Student: The target is small ribosomal subunit protein uS8: MALSDSIGDFLTRIRNAQLAMHRATRVLFSKMNSSILEILKEEGYILDYEKQVVDNLPSFIVKLKYYEKSPVISDIVRVSKPGCRRYSKYKDISKAYNGLGIFIISTPKGVMTDYNAHKLKVGGEVLCRVF

The starting minibinder is: SAAREFIIGYLESAGNEELASYAEEFREALDEGRYDDVRELMIAIYDIARDLGSERARTELRPALIRLLILMEREERQ

In silico complex, binder last:
């Protein structure tokens, strides 16, 4: 149960914190959430993240990024959901927002952007879309 | 806007002739309110900048492009 909701909870916390214009938000630790956070940092959507233990529970503090008092993450949407998984071959992955956004994809070679998945010619589960 | 000036400066200073060649057209299209042209230019500009492998393209240029896109869409709706 908790593992199937981990990505959904993570995305919701990010979205809500950005709407509230918070400087940071806390999300629970998971290997998948860690991989997604690293991509968000590398793609310039967040400033940073760091691991923290609160009440013996590992979590991340995510430092949110703003440009002229506007959230850098304009939209972050779950694509593959429990009960309705979405897989795609690398050639079939459409561009998020004409290439200005990204899809985050879980592949046999790791969690990566649609751009990198295309370069490595690997497909996988399309986790979410970010703009 | 700060986004407009950043994008134009990025194009002029990138050290890439193709990107630099977009600076005048981007400025002109934006100043004339030709927003469909601006959107096409944004796509072309980012495609080139991302392929060059610059970290700044992802961390600085893209956020500025997206911010400007949002501002343009707000103006079109008013």
């Amino acid at each position: 149960m908790a593992l199937s909701d981990s990505i959904g909870d993570f995305l919701t916390r990010i979205r809500n914190a950005q709407l509230a214009m918070h400087r940071a938000t806390r999300v629970l630790f998971s290997k998948m959430n860690s991989s997604i956070l690293e991509i968000l940092k590398e793609e310039g959507y967040i400033l940073d993240y760091e691991k923290q233990v609160v009440d013996n529970l590992p979590s991340f503090i995510v430092k949110l990024k703003y440009y002229e008092k506007s959230p850098v993450i304009s939209d972050i949407v779950r694509v593959s959901k429990p009960g309705c998984r979405r897989y795609s071959k690398y050639k079939d992955i459409s561009k998020a927002y004409n290439g200005l956004g990204i899809f985050i994809i879980s592949t046999p070679k790791g969690v990566m952007t649609d751009y990198n998945a295309h370069k490595l010619k690997v497909g996988g589960e399309v986790l979410c879309r970010v703009f | 806007s700060a986004a407009r000036e950043f994008i134009i400066g990025y194009l002029e200073s990138a050290g890439n002739e193709e990107l630099a060649s977009y600076a005048e057209e981007f400025r002109e299209a934006l100043d004339e309110g030709r927003y469909d042209d601006v959107r096409e230019l944004m796509i072309a500009i980012y495609d080139i900048a991302r392929d060059l492998g610059s970290e700044r393209a992802r961390t600085e240029l893209r956020p500025a492009l997206i911010r400007l896109l949002i501002l343009m869409e707000r103006e079109e709706r008013q």

Tutor: Every structure and binding outcome here comes from computation, not experiment.

Student: How does Met42Phe affect the binder's affinity?

Tutor: Predicted affinity falls sharply, so the starting design remains our template. In helix 3, Met42 grazes target Leu100, whereas phenylalanine packs against it. However, binder Arg62 loses its hydrogen bonds to the backbone of target Glu43 and Leu100, suggesting that the ring disturbs its surroundings.

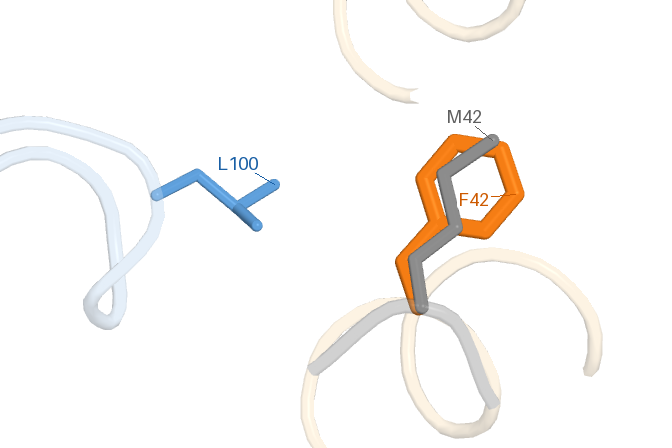
Met42Phe beside target Leu100, with the old side chain gray, the new one orange and target residues blue. Each close-up shows one of several predicted models, with close polar atoms joined by dashes; only those that persist from model to model count as bonds in the text.

Student: Is Arg50Lys+Arg67Ala an improvement?

Tutor: No, a predicted regression. Lysine loosens the packing against target Tyr115. Alanine, in helix 4, still meets target Tyr67 but gives up the salt bridge to Glu68 and hydrogen bond to Ser70. Either substitution could be responsible.

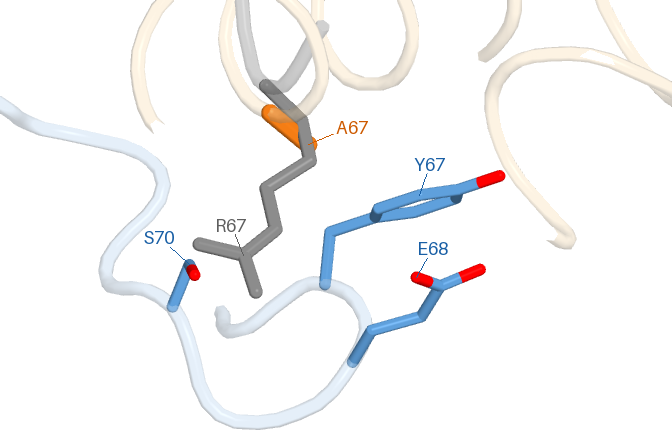
Arg67Ala with target Tyr67, Glu68 and Ser70.

Student: Would the Ile70Leu mutant bind any differently?

Tutor: Essentially no differently, as modelled, so the template stays. Isoleucine brushes target Ser74, and leucine brushes both Ser74 and Phe131. Neither hydrophobic side chain makes a firm contact.

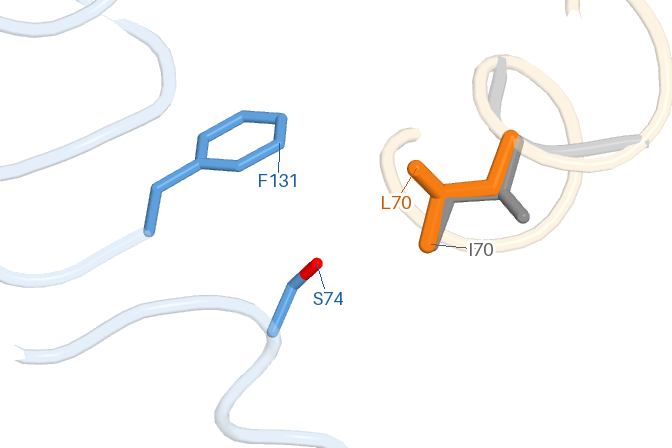
Ile70Leu with target Ser74 and Phe131.

Student: What happens with Arg50Trp?

Tutor: Binding is expected to deteriorate greatly. Arginine lies against target Tyr115, but this mutant cannot be placed reliably. Perhaps the broad, rigid indole does not fit there.

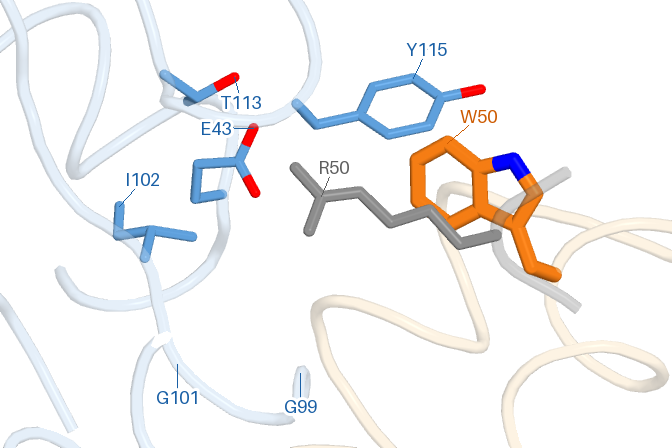
Arg50Trp with target Glu43, Gly99 and Tyr115 among the surrounding residues.

Student: What is the effect of Tyr46Phe+Ile70Asn?

Tutor: Computed affinity increases, and this becomes the template. Phenylalanine keeps tyrosine's packing against target Leu100, while asparagine turns a glancing contact with target Ser74 into a hydrogen bond. Binder Pro63 also gains contact with target Tyr67. A polar partner plausibly suits the serine, though neither substitution is isolated.

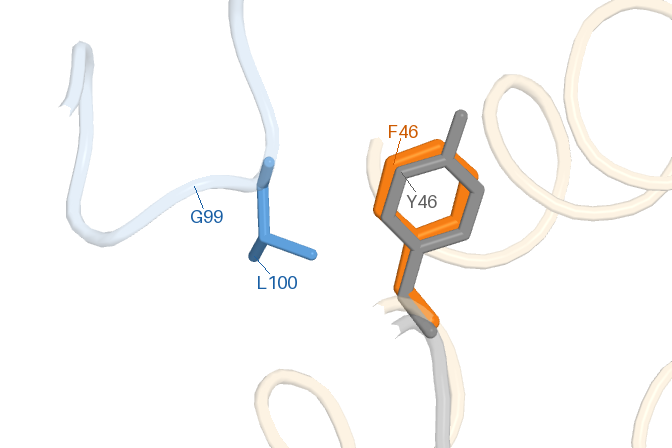
Tyr46Phe with target Gly99 and Leu100.

Student: Does Ala3Val+Phe46Val improve binding?

Tutor: No, the prediction is a large regression. In the template, the backbone of Ala3 in helix 1 hydrogen-bonds to target Glu68, and Phe46 covers target Leu100. Valine may be too short to replace the ring, but the mutant's placement is too uncertain to tell.

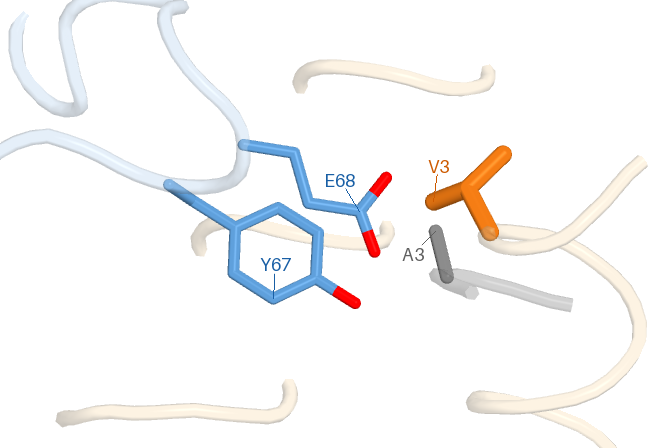
Ala3Val with target Tyr67 and Glu68.

Student: Would Arg67His change how tightly the binder holds?

Tutor: Yes, it is predicted to bind more strongly and is carried forward. Histidine stays against target Tyr67 and Glu68, leaves Ser70, and replaces the Glu68 salt bridge with a hydrogen bond. Binder Ala3 also gains packing with target Tyr67. A compact polar ring may fit this loop better than a long charged chain.

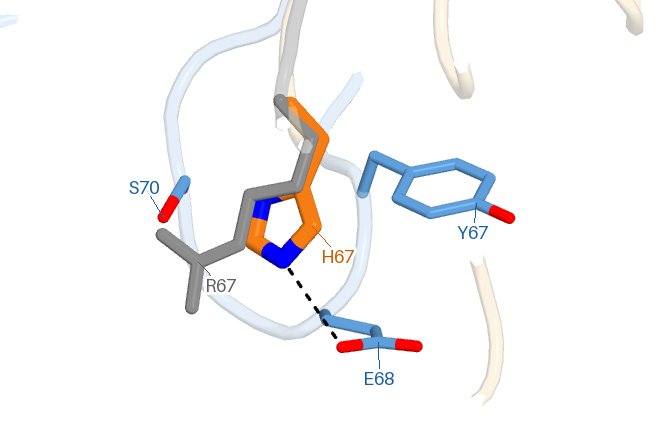
Arg67His with target Tyr67, Glu68 and Ser70.

Student: What happens when the binder carries Ile66Val+Glu73Asn?

Tutor: Modelled binding improves, giving a new template. The smaller valine still rests on target Phe131, and binder Arg62 gains a hydrogen bond to target Tyr45. Binder position 73 has no stable target contact before or after. Helix 4 may seat better, but the credit cannot be divided.

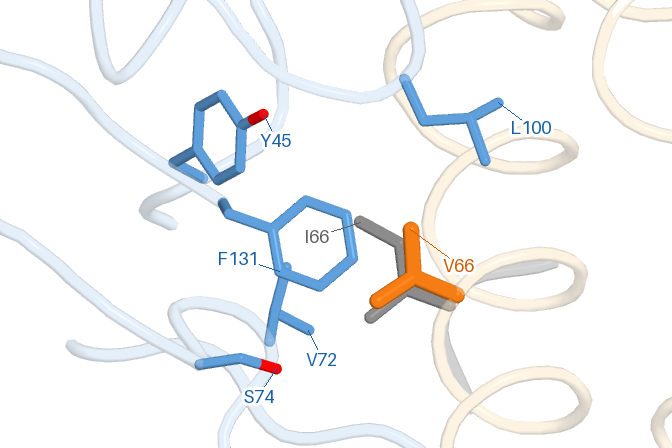
Ile66Val with target Tyr45, Val72, Ser74, Leu100 and Phe131.

Student: How does Ala2Arg+His67Ile affect affinity?

Tutor: Predicted affinity drops steeply. Arginine trades alanine's backbone hydrogen bond to target Glu68 for a salt bridge. Isoleucine meets target Tyr67 and Ser70 but cannot supply histidine's hydrogen bond to Glu68. Either lost bond might matter.

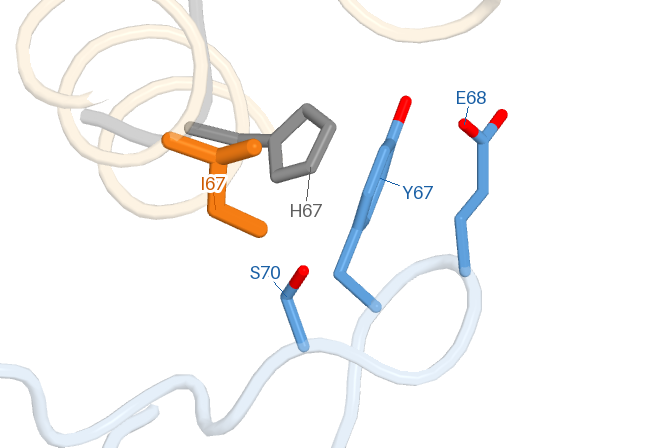
His67Ile with target Tyr67, Glu68 and Ser70.

Student: Is Phe46Tyr+Arg50Glu better than the template?

Tutor: No, it is computed to be far worse. Tyrosine keeps the contact with target Leu100. Glutamate loses arginine's hydrogen bond to the target Gly99 backbone and scarcely reaches Tyr115, which also loses its bond to binder Asp51. That points toward the charge reversal without isolating it.

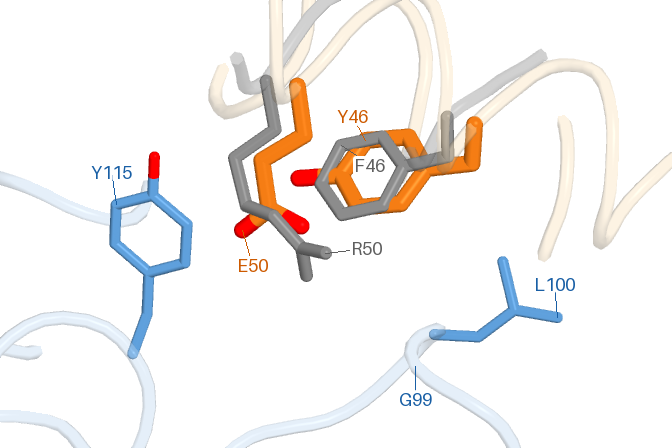
Phe46Tyr+Arg50Glu with target Gly99, Leu100 and Tyr115.

Student: Would Phe46Ser make a difference?

Tutor: Yes, much weaker binding is predicted. Serine only skims target Gly99 and Leu100, and binder Arg58 loses its salt bridge to target Glu43. A new bridge from binder Asp47 to target Lys95 does not compensate. The leucine apparently needs a sizeable hydrophobic partner.

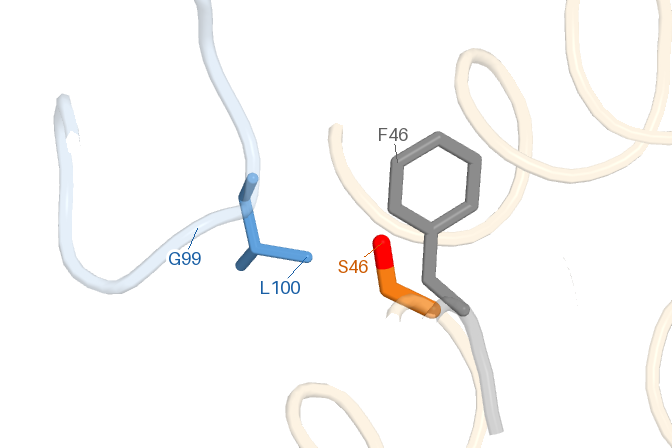
Phe46Ser with target Gly99 and Leu100.

Student: What becomes of binding with Ala2Leu+Asn70Arg?

Tutor: It is expected to stay level, and the template is unchanged. Leucine replaces a backbone hydrogen bond to target Glu68 with packing. Arginine keeps the bond to target Ser74 and adds one to the Pro71 backbone. Gains and losses may cancel.

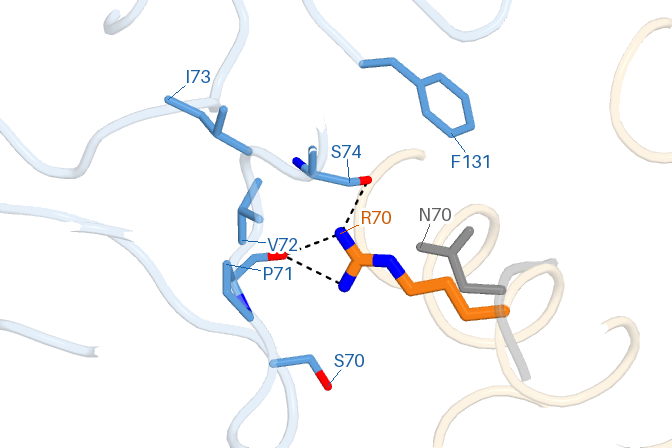
Asn70Arg with nearby target residues including Pro71, Ser74 and Phe131.

Student: What does Phe46Trp+Arg62Pro do to affinity?

Tutor: Computed affinity decreases greatly, and no dependable complex emerges. Proline removes the side chain that engages target Glu43 and Tyr45 and may distort helix 4, while tryptophan may crowd target Leu100.

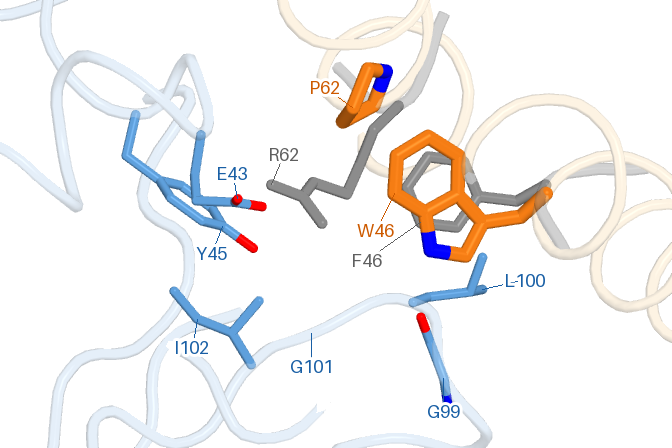
Phe46Trp+Arg62Pro laid onto the template's pose, near target Glu43, Tyr45 and Leu100.

Student: Does Leu69Gln represent an improvement?

Tutor: No, predicted binding is worse. Both side chains only lightly touch target Leu100 and Phe131, but binder His67 loses its hydrogen bond to target Glu68. An amide may suit this hydrophobic edge poorly, though the direct contacts explain little.

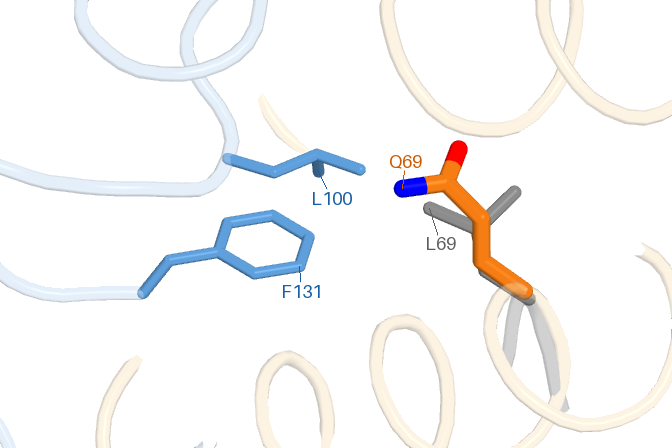
Leu69Gln with target Leu100 and Phe131.

Student: Would Phe46Ile+Arg58Tyr bind differently from the template?

Tutor: Yes, far more weakly, by prediction. Isoleucine, though hydrophobic, hardly reaches target Leu100. Tyrosine still lies against target Glu43 but forfeits arginine's salt bridge there and its hydrogen bond to the Glu42 backbone. Both changes could contribute.

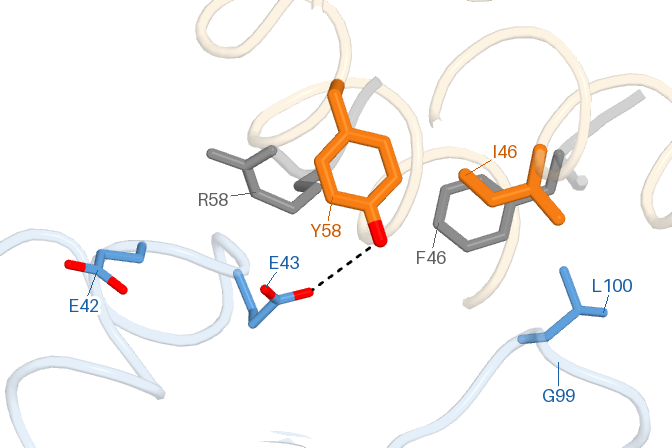
Phe46Ile+Arg58Tyr with target Glu42, Glu43, Gly99 and Leu100.

Student: What happens with Arg62Ile+His67Val?

Tutor: Modelled binding deteriorates severely. These hydrophobic side chains cannot reproduce arginine's polar bonds to target Glu43 and Tyr45, or histidine's to Glu68. That is a plausible cause, but the mutant has no trustworthy placement to confirm it.

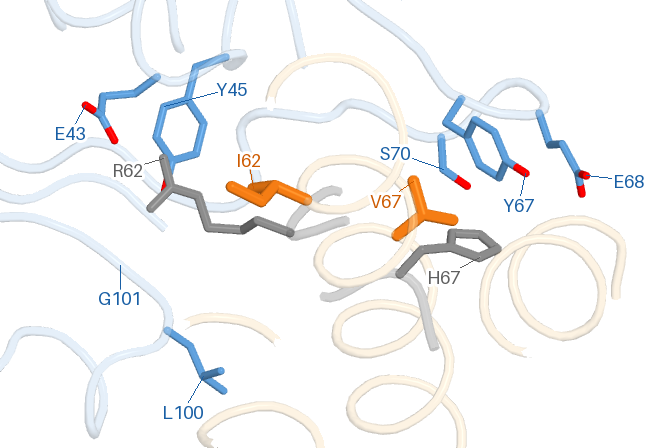
Arg62Ile+His67Val with target residues including Glu43, Tyr45, Tyr67 and Glu68.

Student: How does affinity respond to Ala2Asn+Ala3Arg?

Tutor: It is predicted to decrease. Arginine forms a salt bridge with target Glu68, but that glutamate loses its hydrogen bonds to the binder's backbone at positions 2 and 3 and to binder His67. Small residues may help helix 1 present its backbone.

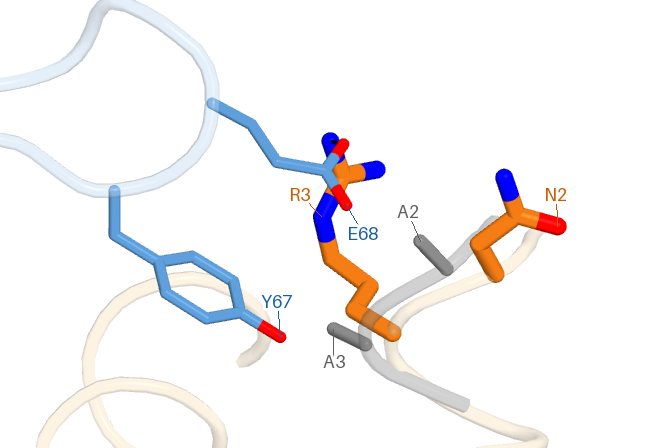
Ala2Asn+Ala3Arg with target Tyr67 and Glu68.

Student: Is Ser1His+Arg50Tyr an improvement?

Tutor: No, computed binding is neither better nor worse, so the template stays. Histidine loses serine's faint touch on target Glu68. Tyrosine keeps the packing against target Tyr115 and hydrogen-bonds to Glu43 instead of Gly99. Binder Asp47 gains a salt bridge to target Lys95, perhaps offset by binder Arg58 and His67 losing their respective bonds to target Glu43 and Glu68.

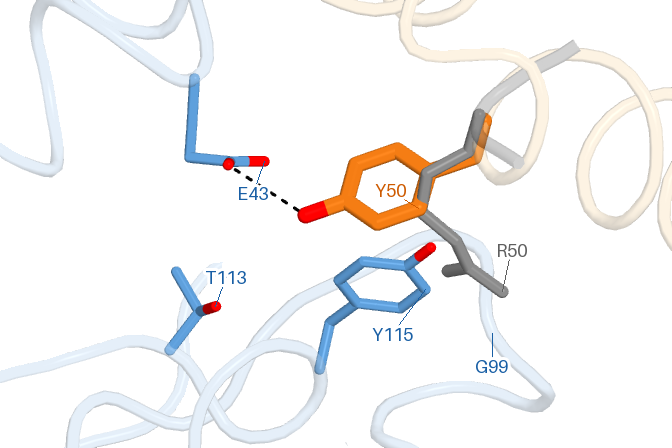
Arg50Tyr with target Glu43, Gly99, Thr113 and Tyr115.

Student: Which design is best overall?

Tutor: The one carrying Tyr46Phe+Ile66Val+Arg67His+Ile70Asn+Glu73Asn, predicted to bind far better than the start, with a confidently modelled interface: SAAREFIIGYLESAGNEELASYAEEFREALDEGRYDDVRELMIAIFDIARDLGSERARTELRPALVHLLNLMNREERQ

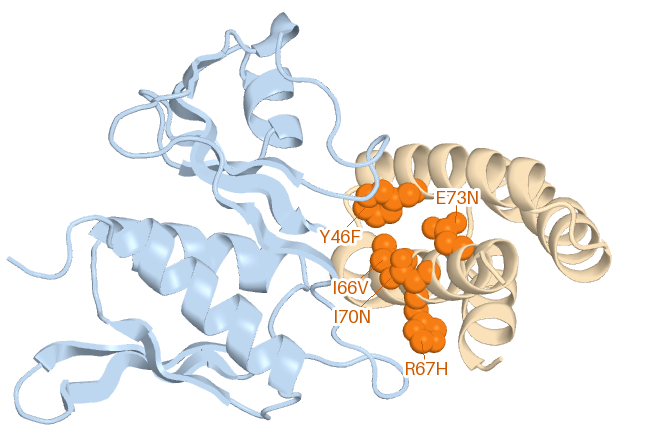
The final complex, with the target pale blue, the binder pale orange and side chains that differ from the start as orange spheres.

Student: What does this target want from a binder?

Tutor: On helix 3, the predictions favor phenylalanine at 46 against target Leu100, and a residue at 50 that both packs against target Tyr115 and donates a hydrogen bond nearby, as arginine or tyrosine can.

On helix 4, they favor arginines at 58 and 62 around target Glu43, a modest hydrophobic residue at 66 on target Phe131, histidine at 67 beside target Tyr67 and Glu68, and a hydrogen-bonding partner at 70 for target Ser74. Alanines at 2 and 3 offer their backbone to target Glu68. Several of these preferences rest on paired substitutions.

They argue against phenylalanine at 42, serine at 46, tryptophan at 50 and glutamine at 69. Less certainly, they also disfavor an acid at 50, branched aliphatic residues at 46 or 67, and giving up the arginines at 58 and 62.